Side-chain substitutions in a nanobody directed at a death-on-curing toxin

The target is a bacterial toxin of the death-on-curing family, from a type II toxin-antitoxin system.

Target sequence: MTSWRWLSEKFILAVHDEHIAVHGGSEGIRDPGLLSSALARPQNLLAYSSPNIFDLAAAYAFGIIRNHPFVDGNKRTSFLAAYVFLDVNEWELIAPETEE

Starting nanobody, numbered sequentially rather than by an antibody scheme: QVQLQESGGGLVQAGGSLRLSCAASGRTSGLDDMGWYRQAPGKERELVATISRGGSTKYADSVRGRFTIARDNAKNTVYLQMNSLNPEDTAVYYCNAQRFRGGGLFNDAYWGQGTQVTVSS

Co-folded model of the target and the binder:
Amino acid sequence: MTSWRWLSEKFILAVHDEHIAVHGGSEGIRDPGLLSSALARPQNLLAYSSPNIFDLAAAYAFGIIRNHPFVDGNKRTSFLAAYVFLDVNEWELIAPETEE
Amino acid sequence: QVQLQESGGGLVQAGGSLRLSCAASGRTSGLDDMGWYRQAPGKERELVATISRGGSTKYADSVRGRFTIARDNAKNTVYLQMNSLNPEDTAVYYCNAQRFRGGGLFNDAYWGQGTQVTVSS
């Protein structure tokens, strides 16, 4: 089984905080339990199906959008979570050996 | 490299209590957060409670005041005391452990196989 590198709550909070600081909006977590549940969604998907890396990234986005854990910035944070998950795991899993 | 073993599930009448235990084995040094999630048939897996290595707790609103999470770091074991159970608490309860990486920005996650809790009316 592939060992996925999961995004922590600490990382997601840092991404959200930076987005609010740069672009404005209301700070804060509306419901920390809903954030934890959203971030578990990709791991649950892995337990009951054979998801590829894009399915797992989409599960992050869907979890954050559906659960709406933040006061503001849920859409942007959901996109960034999916993006970073792909970046971190694509780099670790499929980084090619240099041919040059 | 970390295995989680749940115990303590079962059938209980509404108003009753159960205590779940989850023991971690394998490469258990450095486990950070531990906790419990649950999944009822046809529903998404949801947080029940987590506890950090330092003892900080988080609870879902639906269980606050009725459930208590506790942790024995020396035994790498987490407990969930469930009081005042009602039929809505019926679910498979999964133990979870996390090991933080990259200064806490990423984590490895470990899950148990789950233990059934059934609350009859």

All structures and outcomes described here are computed predictions, and none has been measured.

The first trial makes the substitution A109K in the binder's CDR3 loop, where Ala109 only grazes target Trp6 and Gln43. Adding A109K is predicted to make binding far weaker, and the starting design remains the incumbent. The variant cannot be placed on the target with confidence, but a long, charged side chain may be hard to accommodate beside those residues.

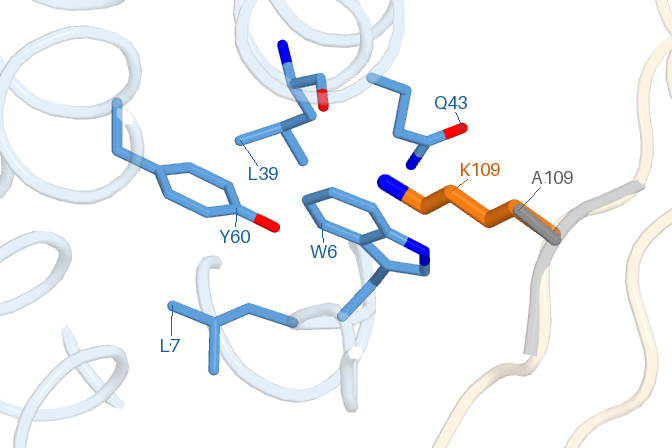
A109K laid onto the earlier design's pose, with the old side chain in gray, the new one in orange and target residues, including Trp6 and Gln43, in blue. These views use one predicted model apiece and draw its polar contacts as dashes; the text follows the consensus of the predictions, so the two can differ.

The second trial, N107P, replaces a CDR3 asparagine that pairs backbone to backbone with target Trp6 and hydrogen bonds to the backbone of target Ser8. In summary, the prediction for N107P is a large setback, and it is dropped. No reliable pose emerges. Proline lacks an amide hydrogen and restricts the main chain, so it probably disrupts the pairing with Trp6.

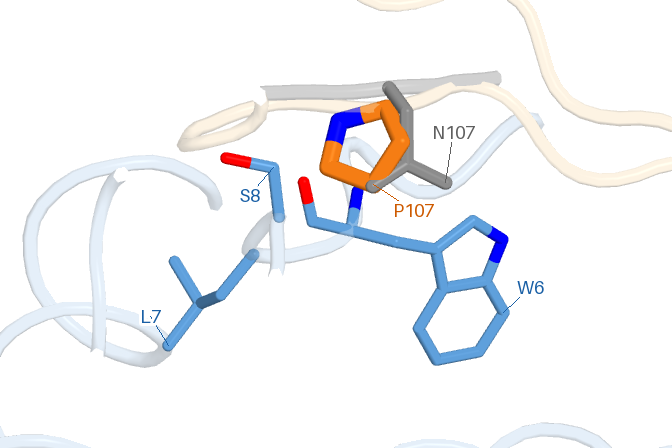
N107P laid onto the earlier design's pose, beside target Trp6, Leu7 and Ser8.

The third trial combines G104A and A109V in CDR3. The backbone of Gly104 hydrogen bonds to target Ser8, while Ala109 lies at the edge of target Trp6 and Gln43. Provided both are present, the binder's hold is expected to loosen, so the incumbent stands. The variant has no dependable pose, and the loss cannot be assigned to either substitution.

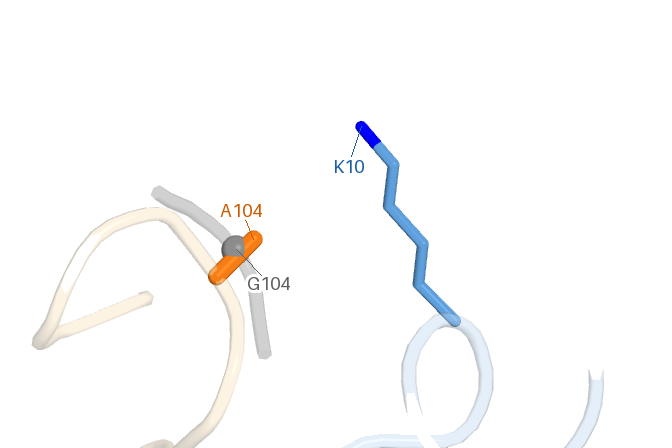
G104A near target Lys10.

The fourth trial, F100Y, adds a hydroxyl to a CDR3 ring that has no steady contact with the target. Modeling suggests that the binder gains affinity, and this variant becomes the incumbent. Tyr100 rests against target Ser8, perhaps because a more polar ring suits that neighbor. In the binder's framework, Gln39 now packs against target Tyr48 and takes over hydrogen bonding to it from Arg45 and Tyr94, so the gain may not be wholly local.

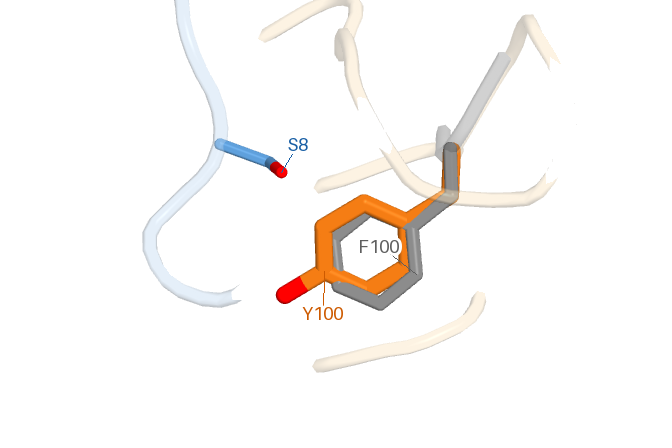
F100Y beside target Ser8.

The fifth trial pairs K58V with F106S. Lys58, in CDR2, forms a salt bridge with target Glu9, lies against Pro32 and hydrogen bonds to Ser36, while Phe106, in CDR3, covers target Leu7 and Val88. With both in place, predicted binding falls sharply, and the pair is discarded. No trustworthy pose is found. Losing either the charge pair or the hydrophobic packing could be responsible.

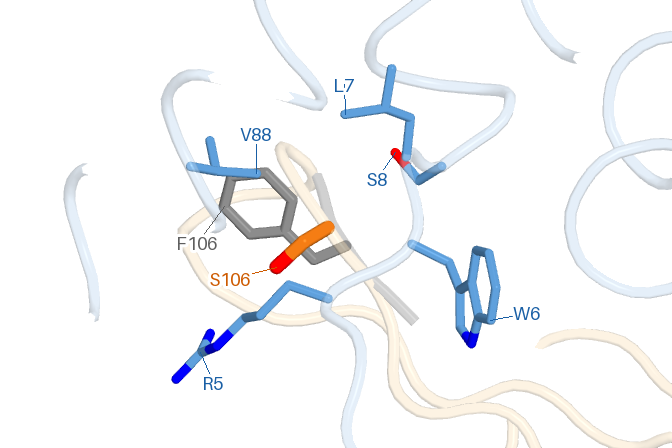
F106S among target Arg5, Trp6, Leu7, Ser8 and Val88.

The sixth trial is L105W. Leu105, in CDR3, holds target Ser8 through backbone hydrogen bonds and leans on target Phe11. Adding L105W should, by prediction, make binding tighter, and it is carried forward. Trp105 keeps the backbone bonds and spreads across target Lys10, Phe11 and Ala14. The broad indole probably covers more of this helix than leucine can.

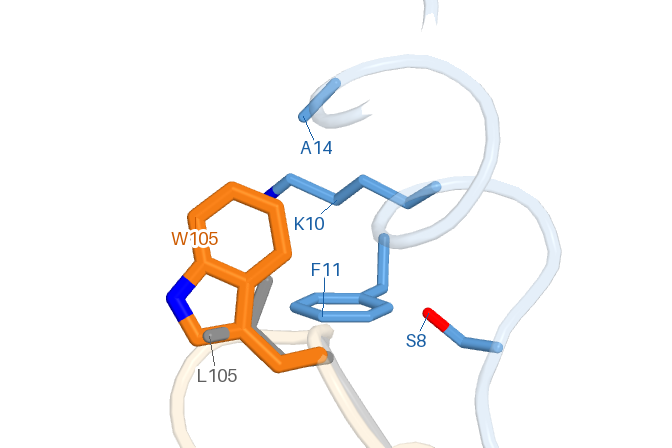
L105W with target Ser8, Lys10, Phe11 and Ala14.

The seventh trial, F106W, enlarges the binder ring that sits on target Leu7 and Val88. The computed result amounts to a neutral change, and the incumbent keeps Phe106. Trp106 lies against target Arg5 instead, and binder Asn107 loses its bond to the backbone of target Ser8. The larger ring appears to trade one set of contacts for another of similar worth.

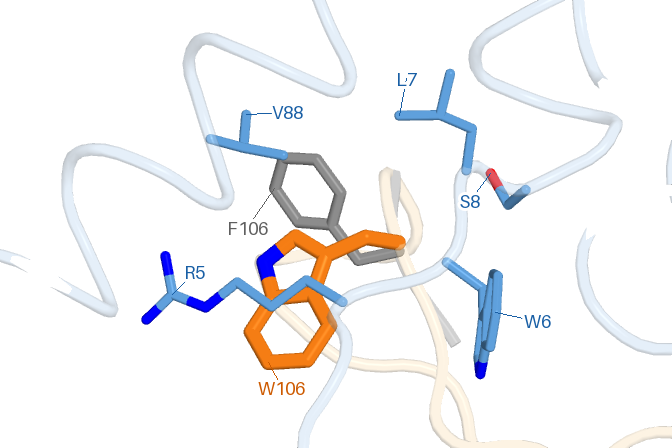
F106W with target residues including Arg5, Leu7 and Val88.

The eighth trial joins K58T and N107R. Binder Lys58 engages target Glu9, Pro32 and Ser36, and binder Asn107 bonds to the target backbone at Trp6 and Ser8. Provided both substitutions are present, the modeled hold loosens greatly, and neither is kept. There is no reliable pose to inspect. Threonine cannot form the salt bridge and arginine may crowd the backbone pairing, but the two effects are not separated.

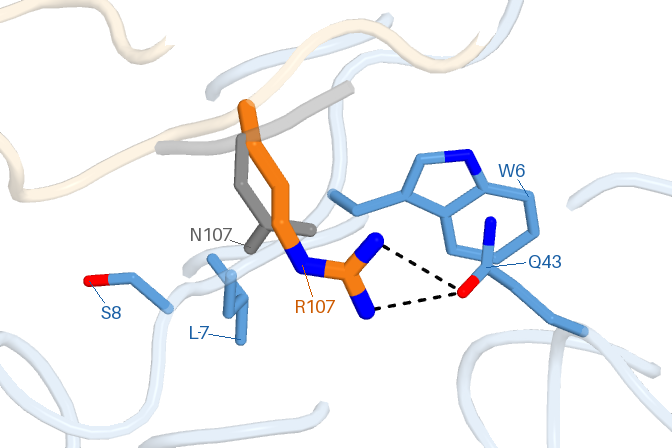
N107R beside target Trp6, Leu7, Ser8 and Gln43.

The ninth trial makes G103R and N107D in CDR3. Gly103 hydrogen bonds through its backbone to target Lys10, and Asn107 bonds to target Trp6 and Ser8. Modeling suggests that the binder loses much of its affinity, and the incumbent is unchanged. The variant cannot be confidently positioned. Arginine might be repelled by Lys10, and aspartate might be costly to bury against the target backbone.

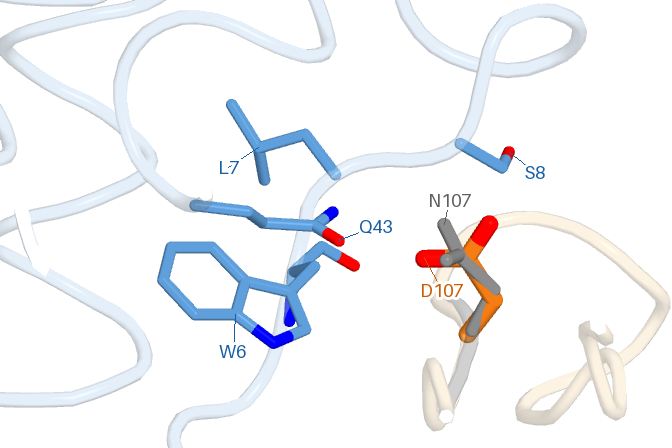
N107D beside target Trp6, Leu7, Ser8 and Gln43.

The tenth trial combines the reversion W105L with N107Y. Binder Trp105 spans target Lys10, Phe11 and Ala14, while binder Asn107 bonds to target Trp6 and Ser8. With these in place, predicted binding falls, and the incumbent stays. Tyr107 keeps the backbone pairing, lies along target Trp6, Leu7 and Ser8, and hydrogen bonds to Gln43. However, Leu105 packs only against Phe11, and binder Trp111 loses contact with target Ala40. Given the sixth trial, removing the indole probably explains at least part of the loss.

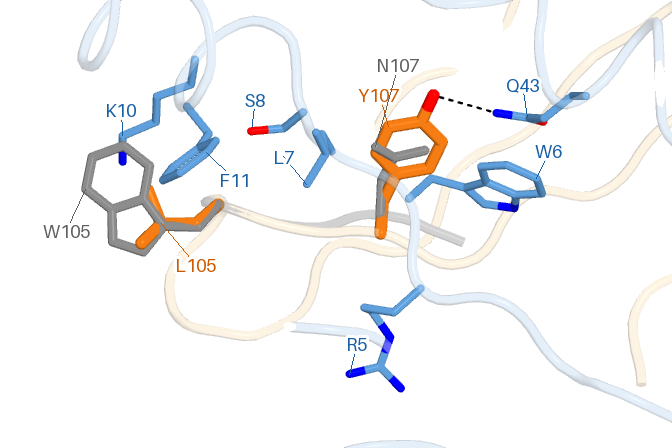
W105L and N107Y with target residues including Trp6, Ser8, Phe11 and Gln43.

The eleventh trial, K58V with W105V, replaces the binder's partner for target Glu9 and its ring over target Lys10, Phe11 and Ala14. Adding the two valines is expected to make binding far weaker, and both are rejected. Val58 touches only target Pro32, and Val105 keeps its backbone bonds but packs only against Phe11. Binder Gly103, Phe106 and Asn107 also lose contacts with target Lys10, Leu7 and Ser8, respectively, although Asn107 gains packing against target Trp6. Valine seems too short at either site.

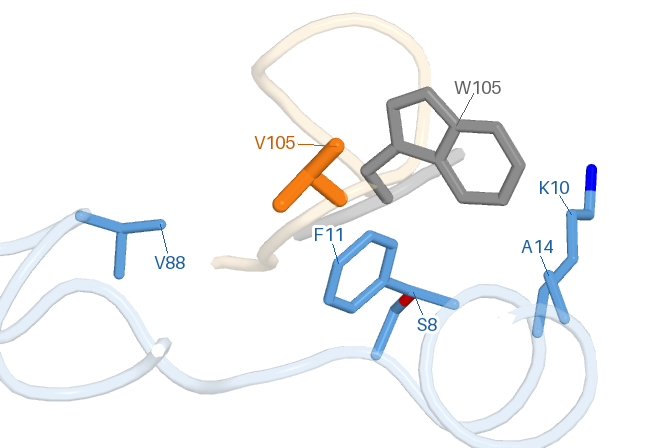
W105V with target residues including Lys10, Phe11 and Ala14.

The twelfth trial, K58R, preserves the charge of the binder residue that meets target Glu9, Pro32 and Ser36. In summary, K58R is a predicted setback, and lysine is retained. Arg58 makes the same salt bridge, packing contact and hydrogen bond, so the contacts do not explain the result.

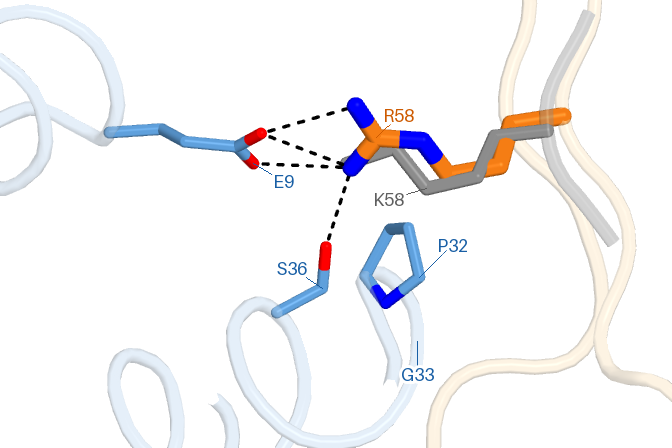
K58R among target Glu9, Pro32, Gly33 and Ser36.

The thirteenth trial pairs G103N with N107D, at the binder glycine that bonds to target Lys10 and the asparagine that bonds to target Trp6 and Ser8. Provided both are present, the hold is predicted to loosen severely, and the incumbent stands. No dependable pose results. Aspartate is shared with the ninth trial and is a plausible cause, but both variants also remove Gly103.

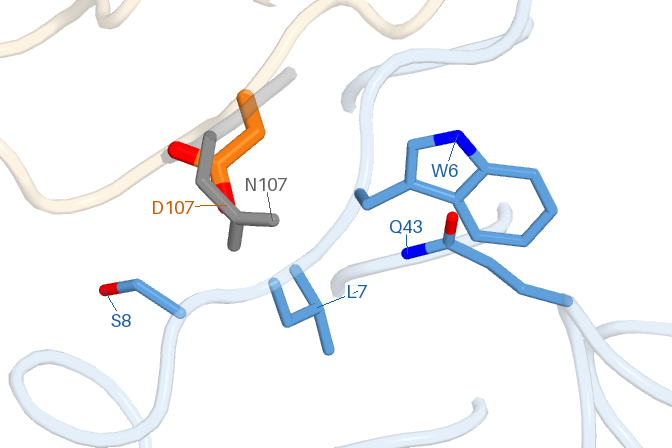
N107D with target Trp6, Leu7, Ser8 and Gln43 drawn around it.

The fourteenth trial makes R101F and N107A in CDR3. In the incumbent, Arg101 has no lasting target contact, while Asn107 bonds to target Trp6 and Ser8. Modeling suggests that the binder gains affinity, and both substitutions enter the incumbent. Phe101 lies against target Arg5, and Ala107 keeps the backbone pairing with Trp6 while giving up the bond to Ser8. An aromatic ring plausibly suits Arg5 better than another positive charge does, though neither substitution can be credited alone.

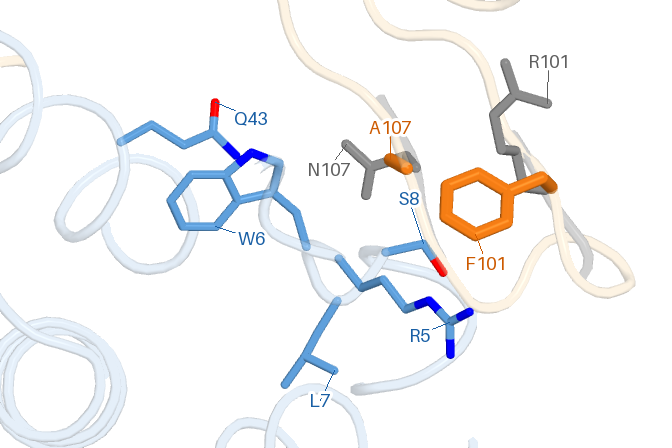
N107A and R101F with target residues including Arg5, Trp6 and Ser8.

The fifteenth trial, G103S, gives a small side chain to the binder residue whose backbone bonds to target Lys10. With G103S in place, predicted binding stays about level, and the incumbent keeps glycine. Ser103 makes the same bond and adds no contact, which suggests that a small side chain is tolerated without contributing.

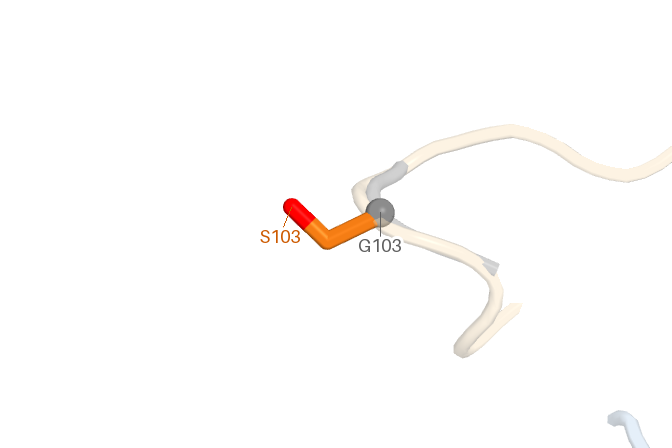
G103S, with no target residue close enough to be drawn.

The sixteenth trial combines Y100W and G104Y. Both binder positions meet target Ser8, Tyr100 by packing and Gly104 by a backbone hydrogen bond. Adding this pair is predicted to make binding weaker, and it is set aside. Tyr104 keeps the backbone bond, but Trp100 finds no steady contact and binder Gly103 loses its bond to target Lys10. Extra bulk at either position may shift the turn of the loop.

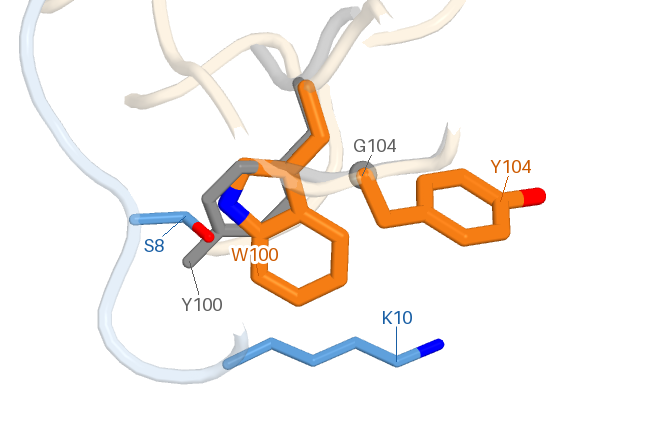
G104Y and Y100W near target Ser8 and Lys10.

The seventeenth trial makes F101Y and A109H. Binder Phe101 rests on target Arg5, and binder Ala109 scarcely reaches target Trp6 and Gln43. The computed result is an improvement, and the variant becomes the incumbent. His109 packs against Trp6 and Gln43, whereas Tyr101 only brushes Arg5 and Trp6. Binder Ala107 gains packing against target Ser8, and binder Arg45 loses a hydrogen bond to target Tyr48 that it had regained. A flat, largely neutral imidazole may fit where lysine did not, although its effect is not isolated from that of F101Y.

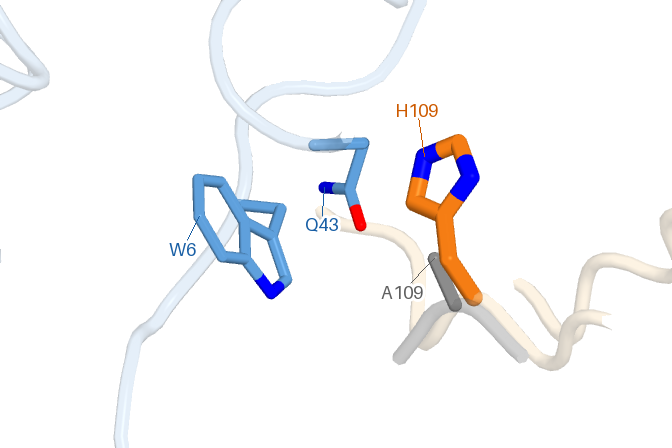
A109H beside target Trp6 and Gln43.

The eighteenth trial joins G104I and F106R. Binder Gly104 bonds to target Ser8, and binder Phe106 here sits against target Arg5, Leu7 and Val88. Provided both substitutions are present, the hold is expected to loosen greatly, and neither is adopted. Arg106 leaves Leu7 and Val88 and lies against the like-charged Arg5. Ile104 keeps its backbone bond and touches target Lys10, but binder Gly103 loses its bond to that lysine. Repulsion and lost hydrophobic packing are likely causes, possibly compounded by crowding in the turn.

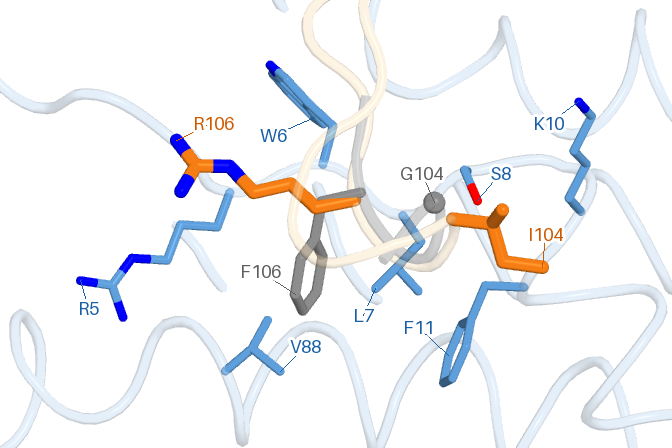
F106R and G104I with target residues including Arg5, Leu7, Lys10 and Val88.

The best design overall is that of the seventeenth trial, which differs from the start by F100Y, R101Y, L105W, N107A and A109H. It is predicted to bind far better than the starting nanobody, and its interface is modeled with confidence.

Final sequence: QVQLQESGGGLVQAGGSLRLSCAASGRTSGLDDMGWYRQAPGKERELVATISRGGSTKYADSVRGRFTIARDNAKNTVYLQMNSLNPEDTAVYYCNAQRYYGGGWFADHYWGQGTQVTVSS

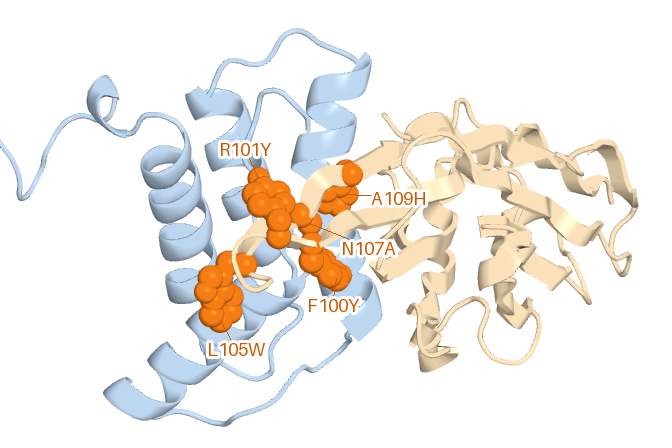
The whole final complex, with the target in pale blue, the binder in pale orange and the side chains that differ from the start as orange spheres.

The predictions favor a CDR3 whose backbone pairs with the target's, at binder position 105 with Ser8 and at 107 with Trp6, flanked by aromatic side chains. Tryptophan at 105 covers target Lys10, Phe11 and Ala14, phenylalanine at 106 covers target Arg5, Leu7 and Val88, and tyrosine at 100 meets target Ser8. Tryptophan serves about equally well at 106. Alanine at 107, histidine at 109 and an aromatic ring at 101 are also favored, though only on the evidence of paired substitutions. Positions 103 and 104 appear best kept small.

Outside CDR3, the predictions favor lysine at 58, opposite target Glu9, even over arginine. The framework supplies contacts that no trial tests, notably binder Tyr37 with target Ala40, Glu44 with target Arg41, Arg45 with target Asn44, Leu47 with target Gly33, Ser36 and Ser37, Tyr94 with target Tyr48, and Trp111 with target Gln43. The clearest choices to avoid are proline at 107 and lysine at 109. Paired trials also weigh against charged residues at 107, serine or arginine at 106, bulk at 103 or 104, and short side chains at 58 or 105.